# Nanobody edits against a DUF3489 protein

The target is a DUF3489 domain-containing protein from Rhodobacterales.

Target sequence: MTNTDIQTANGVSATKAVSPKTTRAAQLRQMLTRKSGATIAQIQLAFAWQPHTARAAISSLRKAGAVVERSDTPKGSVYRIVQEDVPQ

Starting nanobody, numbered sequentially like the target: EVQLVESGGGLVRAGGSLRLSCAASLRSSGLAINSAGWFRQDPGKEREFVAAIRISDGSTSYPDSVKGRFTISKDNARNAVYLQMNNLKPEDTAVYYCAVLFIYIYSGSLEAYWGQGTQVTVSS

Folding the sequences together gives this model.
Amino acid sequence: MTNTDIQTANGVSATKAVSPKTTRAAQLRQMLTRKSGATIAQIQLAFAWQPHTARAAISSLRKAGAVVERSDTPKGSVYRIVQEDVPQ
Amino acid sequence: EVQLVESGGGLVRAGGSLRLSCAASLRSSGLAINSAGWFRQDPGKEREFVAAIRISDGSTSYPDSVKGRFTISKDNARNAVYLQMNNLKPEDTAVYYCAVLFIYIYSGSLEAYWGQGTQVTVSS
Repeated sequence: MTNTDIQTANGVSATKAVSPKTTRAAQLRQMLTRKSGATIAQIQLAFAWQPHTARAAISSLRKAGAVVERSDTPKGSVYRIVQEDVPQ
Repeated sequence: EVQLVESGGGLVRAGGSLRLSCAASLRSSGLAINSAGWFRQDPGKEREFVAAIRISDGSTSYPDSVKGRFTISKDNARNAVYLQMNNLKPEDTAVYYCAVLFIYIYSGSLEAYWGQGTQVTVSS
């Protein structure tokens, strides 16, 4: 609902999403938290990055404490953040 | 399903130009193009990044090997992406693959689709 009304946030008629705009690192973390994860090529496309930039961004997530798992598939390595087990 | 149609490859002499096209055909609603790019591959070598563009803000990226010679652009009305390749060199010879990253609008999921590839050959 709130994610659709960012453009015209003046005092006239705007309803603004009041959430911090995410950084590239936060966007990458969100991307890698998905069940499917992402390959280096997908990360490069998503952010318009060179491959070394994509790999450096993954390394930075790991240094910040994210558990990033790599799985090798016939189409390439897939990176995914392994979430802590949290019983529902 | 998504279909990508690549065109524009061929044989050109060194110093020449080619324009590659990649048109996306979307059958259903609920998908949007998030990003697009071009990769290339020589036989027996790893696939090399060539260019990417984010649709939302138009930001682009190129490796040093093609920077200043290649330009990626988009045509939102046609759901198409282009690679203008100028001042071609023999080392640019490769199969060029279009890649498009789609976002499913209501789930936010991202999925990449790849073209079949088009041959570019640059003779000296």

Every structure and outcome here comes from computation, and none from a measurement of binding.

## Around the target's L45, A46 and A48

The first mutant was A36M+G37M+A52Y. The binder's A36 and G37, in CDR1, only grazed the target's L45, while A52, in CDR2, packed against the target's A48. Versus the baseline, at this point the starting design, it was predicted to be a far weaker binder. No reliable pose emerged. Three large side chains may have crowded a close-fitting surface, though no single edit could be blamed.

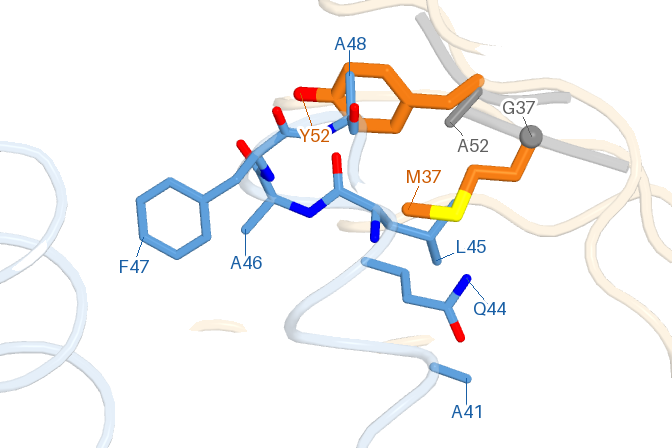
G37M and A52Y overlaid on the earlier pose near target L45 and A48, with old side chains in gray, new ones in orange and target residues in blue. Here and below, any dashes link polar atoms that lie close in one sampled model; the text goes by what most predictions agree on, which may be fewer bonds.

N34F changed a CDR1 asparagine that lightly brushed the target's A46. The binder carrying it was predicted to match the baseline. The new ring packed on A46, but the binder's R54 lost its packing on the target's A48, so the two changes may have cancelled. The baseline stayed.

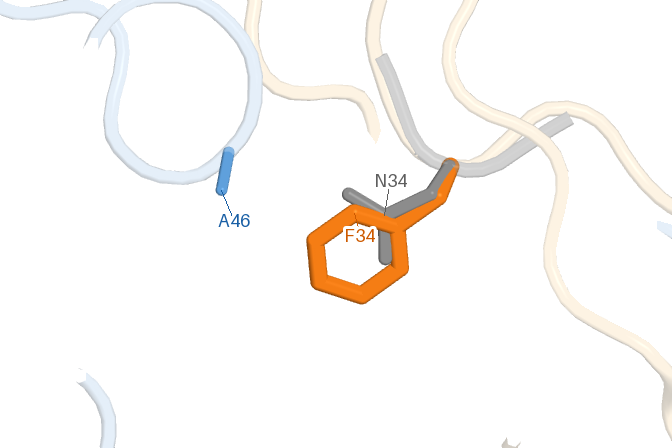
N34F beside target A46, with the old binder overlaid on the new pose.

S61G removed a CDR2 side chain that hydrogen-bonded to the backbone of the target's A48 and packed on A48 and W49. This edit yielded a binder modelled as about equivalent to the baseline, and was not kept. The pose shifted, leaving glycine in faint contact with A48, while the binder's R54 traded its A48 packing for a hydrogen bond to the target's Q27. The serine's contacts seemed dispensable.

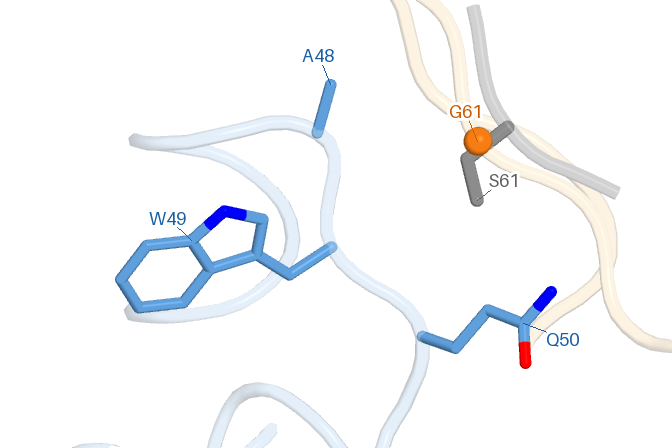
S61G with target A48, W49 and Q50.

L101T replaced a CDR3 leucine that packed on the target's L45 and A46. Predicted binding was impaired. Threonine reached both residues, but the pose moved. Despite new hydrogen bonds from the binder's N34 and S61, its framework lost packing: F39 on the target's L45, and F49 on Q50 and P51. The shorter, more polar side chain probably suited this nonpolar patch less well in this setting.

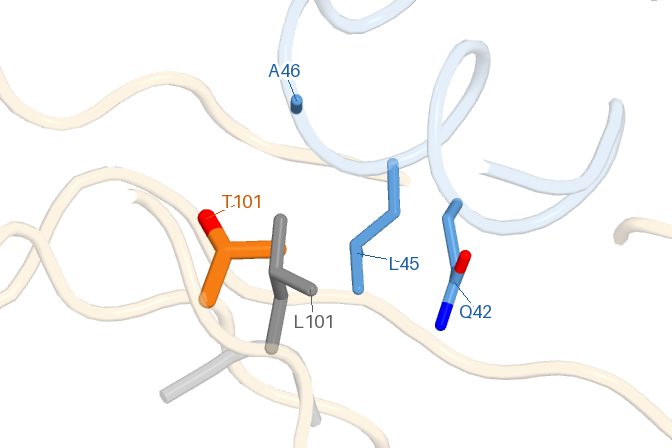
L101T with target Q42, L45 and A46.

S61L returned to the serine that lay against the target's A48 and W49. Given this edit, the mutant was expected to fall far short of the baseline. It could not be placed on the target with confidence. Since glycine had been tolerated, the likely problem was size: a position this close to the target's backbone may have no room for leucine.

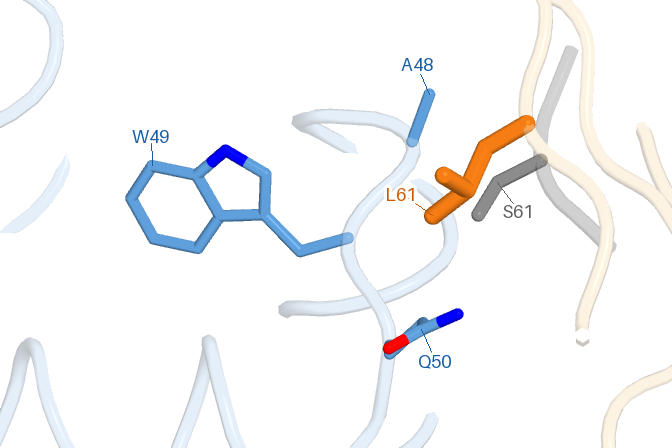
S61L with target A48, W49 and Q50.

G37S+L101Y+G108L altered the binder's glycine at the edge of the target's L45, the leucine resting on L45 and A46, and a CDR3 glycine with no consistent contact. Versus the baseline, this was probably a much weaker binder. Its pose was uncertain. Tyrosine may have been too bulky, or losing the glycines may have strained the binder's backbone, but the effects could not be separated.

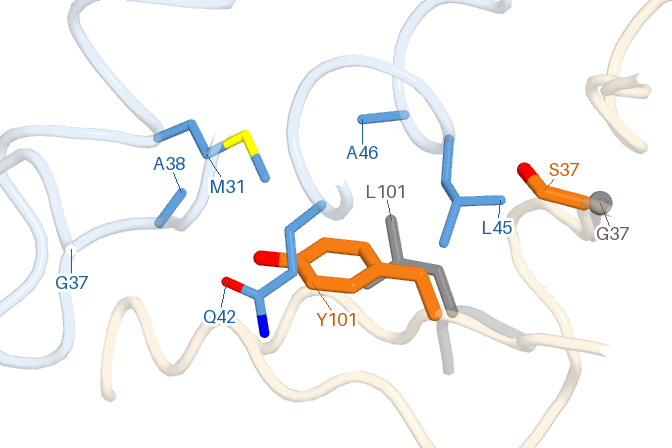
L101Y and G37S overlaid on the earlier pose near target Q42, L45 and A46.

## The CDR loops along the target's helix and turn

Next came S35T+R54K+S59T. The binder's S35 hydrogen-bonded to the backbone of the target's L45, and S59 skimmed A48. R54 hydrogen-bonded to the backbone of A46 and packed on A46, F47 and A48, despite sitting near the target's positively charged R24. The binder carrying these edits was predicted to underperform the baseline.

T35 packed on L45 without the hydrogen bond, and neither K54 nor T59 held a contact. In the shifted pose, the binder's E46 formed a salt bridge with the target's R55, but its A52 and S61 stopped packing on A48. Lysine keeps arginine's charge without its flat, hydrogen-bonding tip, which may have been part of the cost.

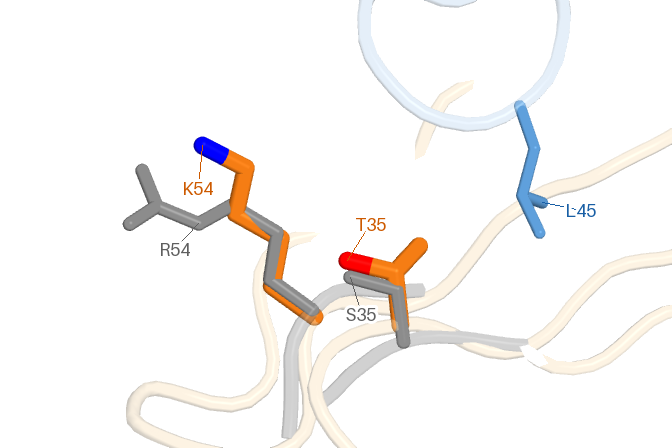
R54K and S35T with target L45, the old binder overlaid on the new pose.

L101I swapped the leucine on the target's L45 and A46 for its isomer. It yielded a binder with about the same predicted strength, so the baseline stood. Isoleucine kept both contacts and added Q42. The binder's N34 and S35 gained hydrogen bonds to the backbone of A46, while F49 and R54 lost some packing. A similarly sized hydrophobic side chain apparently did the same job.

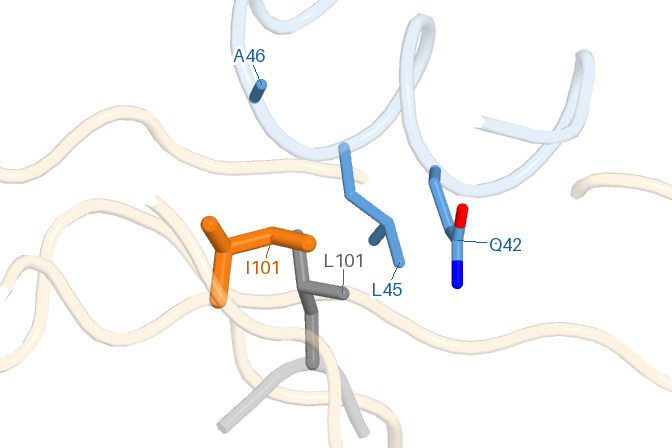
L101I with target Q42, L45 and A46.

R54F+T60L+S109V changed the binder's arginine lying across the target's A46 to A48, a CDR2 threonine just touching A48, and a CDR3 serine without a stable contact. Modelled binding was impaired, and no dependable pose was found. Phenylalanine cannot supply arginine's side-chain hydrogen bonds, though the other edits may also have mattered.

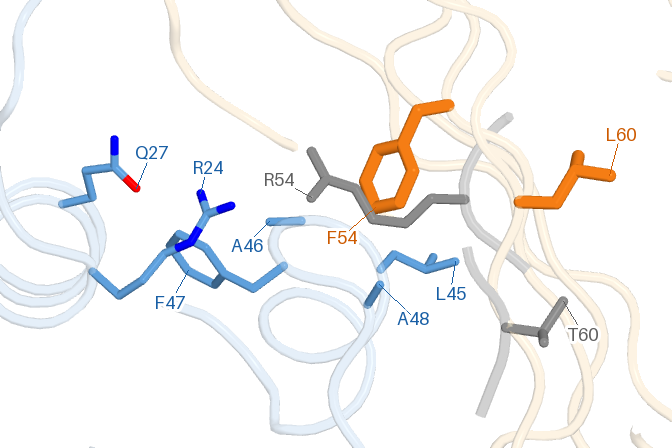
R54F and T60L near target R24, Q27 and A46 to A48.

S29P+I55M+S59A involved two binder residues with no lasting target contact, S29 in CDR1 and I55 in CDR2, plus S59 at the fringe of the target's A48. The mutant was expected to equal the baseline, and was set aside. The new residues stayed just as peripheral, which likely explains the tolerance. Elsewhere, the binder's S35 gained a hydrogen bond to the backbone of A46, and R54 lost packing on F47 and A48.

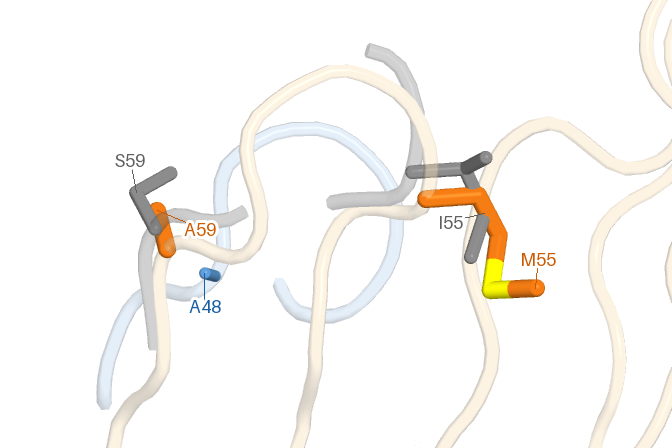
S59A and I55M with target A48.

R54Q+D57T+A99S again replaced the arginine, along with a CDR2 aspartate in marginal contact with the target's R24 and a CDR3 alanine packed on L45. Versus the baseline, it was probably the weaker binder. Q54 preserved the hydrogen bond to A46 but none of the packing, T57 lost touch with R24, and S99 only grazed L45. Thinner nonpolar contact was a plausible cause, as was removing a negative charge near R24.

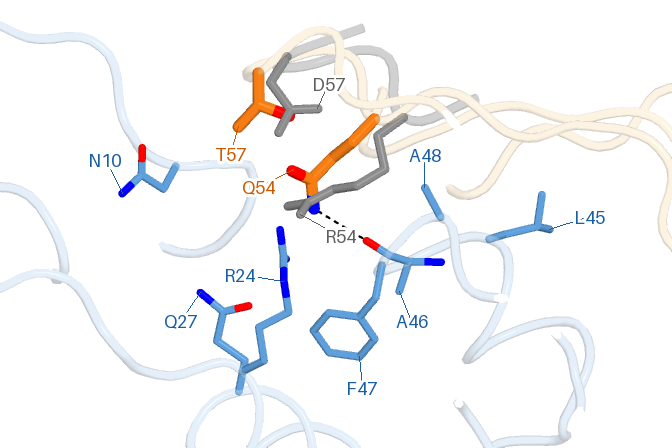
R54Q and D57T near target R24, Q27 and A46 to A48.

## Positions facing the target's R34, L45 and Q27

G108W put the largest side chain on a CDR3 position that had no regular contact with the target. The binder carrying it was predicted to match the baseline, and was not carried forward. W108 packed on the target's R34 and hydrogen-bonded to it through its own backbone, while the binder's R54 exchanged A48 packing for a hydrogen bond to Q27. There seemed to be room here, but little reward for filling it.

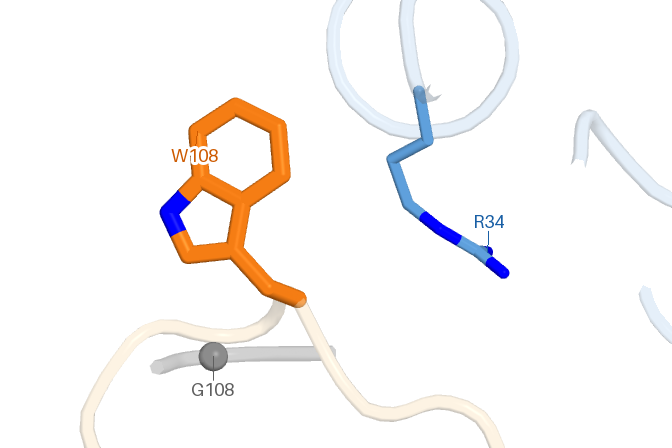
G108W with target R34.

A36G removed a methyl group from the CDR1 residue that grazed the target's L45. This yielded a binder predicted to be tighter, and it became the baseline. Glycine still only grazed L45. The binder's R54 gained the hydrogen bond to Q27 and lost packing on F47 and A48, but that bond had also appeared in mutants that merely tied. The contacts did not explain the gain, although glycine may have let the backbone settle more comfortably.

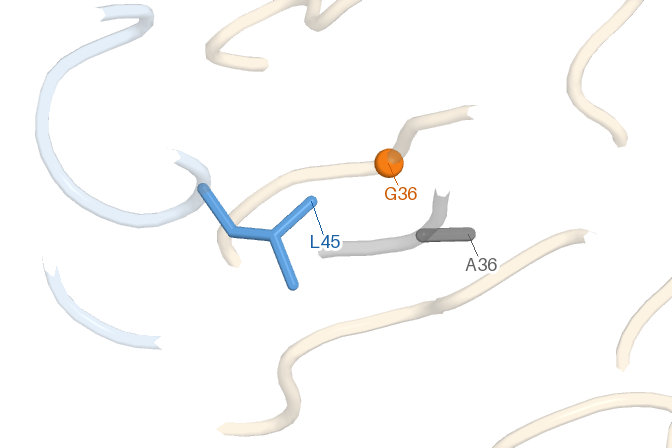
A36G with target L45.

R54E, made on the A36G baseline, reversed the charge of the binder residue that now hydrogen-bonded to the target's Q27, close to R24. Predicted binding was severely impaired, with no trustworthy pose. Glutamate might seem a natural partner for R24, but it is shorter than arginine and cannot donate hydrogen bonds. Together with the lysine, phenylalanine and glutamine mutants, this suggested that arginine's reach and bonding mattered more than the nearby like charge.

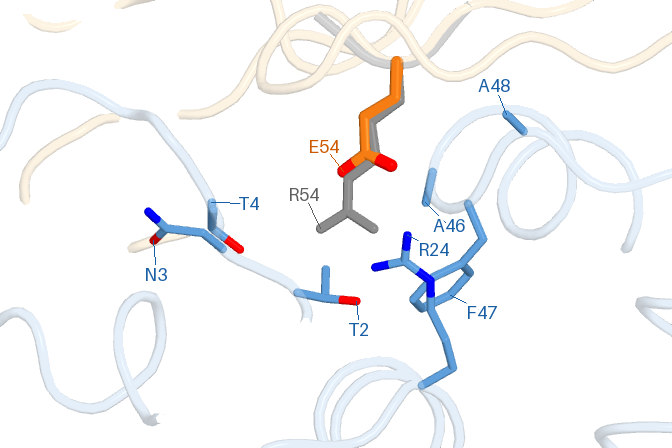
R54E overlaid on the earlier pose near target R24, A46, F47 and A48.

N34F+L101T+A112D combined two familiar edits with another in CDR3. The binder's N34 brushed the target's A46, L101 packed on L45 and A46, and A112 lightly touched Q42. Given these edits, the mutant was expected to surpass the baseline, and all three were kept alongside A36G.

In a shifted pose, D112 formed a salt bridge with the target's R34 and both hydrogen-bonded to and packed on Q42. F34 spread across Q27, A46 and F47, while T101 packed only on A46. The binder's S35 and S61 gained hydrogen bonds, and F49 lost some packing. On the starting design, N34F had been neutral and L101T unfavorable, so the aspartate was an appealing explanation. It was never tested alone, however, and A36G or the new pose could have changed what the other two contributed.

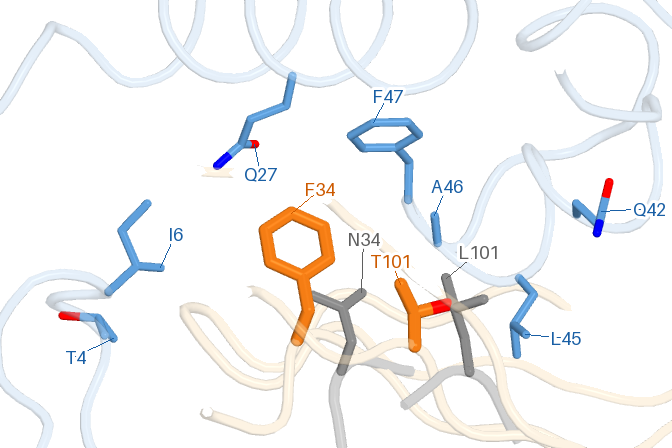
N34F and L101T with target Q27, L45, A46 and F47.

F34I+Y106R+S109R replaced the binder's new ring on the target's Q27, A46 and F47, a CDR3 tyrosine with no steady contact, and a serine at the margin of Q30. Versus the baseline, this was probably the stronger binder, and it took over.

I34 only skimmed A46 and R106 held no contact, but R109 packed on the target's Q30. The binder's L110 gained packing on Q27, and R54 formed hydrogen bonds to Q27 and the backbone of A46. A smaller residue at 34 may have made room for these neighbors, or the longer one at 109 may have steadied CDR3. Neither idea was tested separately.

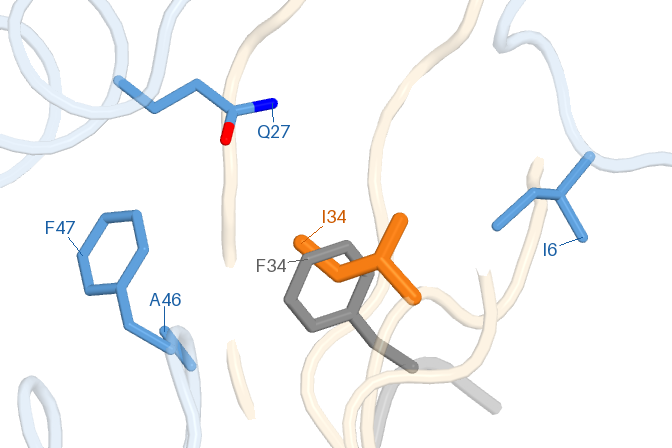
F34I with target I6, Q27, A46 and F47.

## The whole interface

That last mutant was the best design, with a confidently modelled interface and far better predicted binding than the start. It carried N34I+A36G+L101T+Y106R+S109R+A112D.

Final sequence: EVQLVESGGGLVRAGGSLRLSCAASLRSSGLAIISGGWFRQDPGKEREFVAAIRISDGSTSYPDSVKGRFTISKDNARNAVYLQMNNLKPEDTAVYYCAVTFIYIRSGRLEDYWGQGTQVTVSS

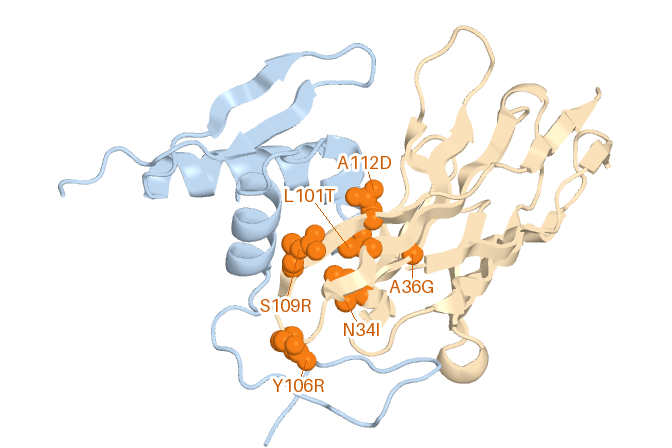
The final complex, with the target in pale blue, the binder in pale orange and side chains that differ from the start as orange spheres.

The predictions favored nonpolar cover for the target's A41 to A48, supplied by the binder's F39, F49, A52 and A99, with S35 hydrogen-bonding to the backbone of L45. They favored arginine at binder position 54, reaching the target's Q27, A46 and F47, along with glycine at 36 and a small residue at 61. Position 101 accepted leucine or isoleucine, while threonine fared well only alongside other edits.

Around that core, the favored design met the target's arginines with acidic side chains: D57 paired with R24, and E111 with R34. Its D112 hydrogen-bonded to Q42, while R109 and L110 packed along the target's Q27 to M31.

The predictions argued against replacing the binder's R54, even with an acid to complement R24, and against bulk at 61. Larger residues at 36, 37 and 52, or tyrosine at 101, also looked risky, though they were tried only in combinations.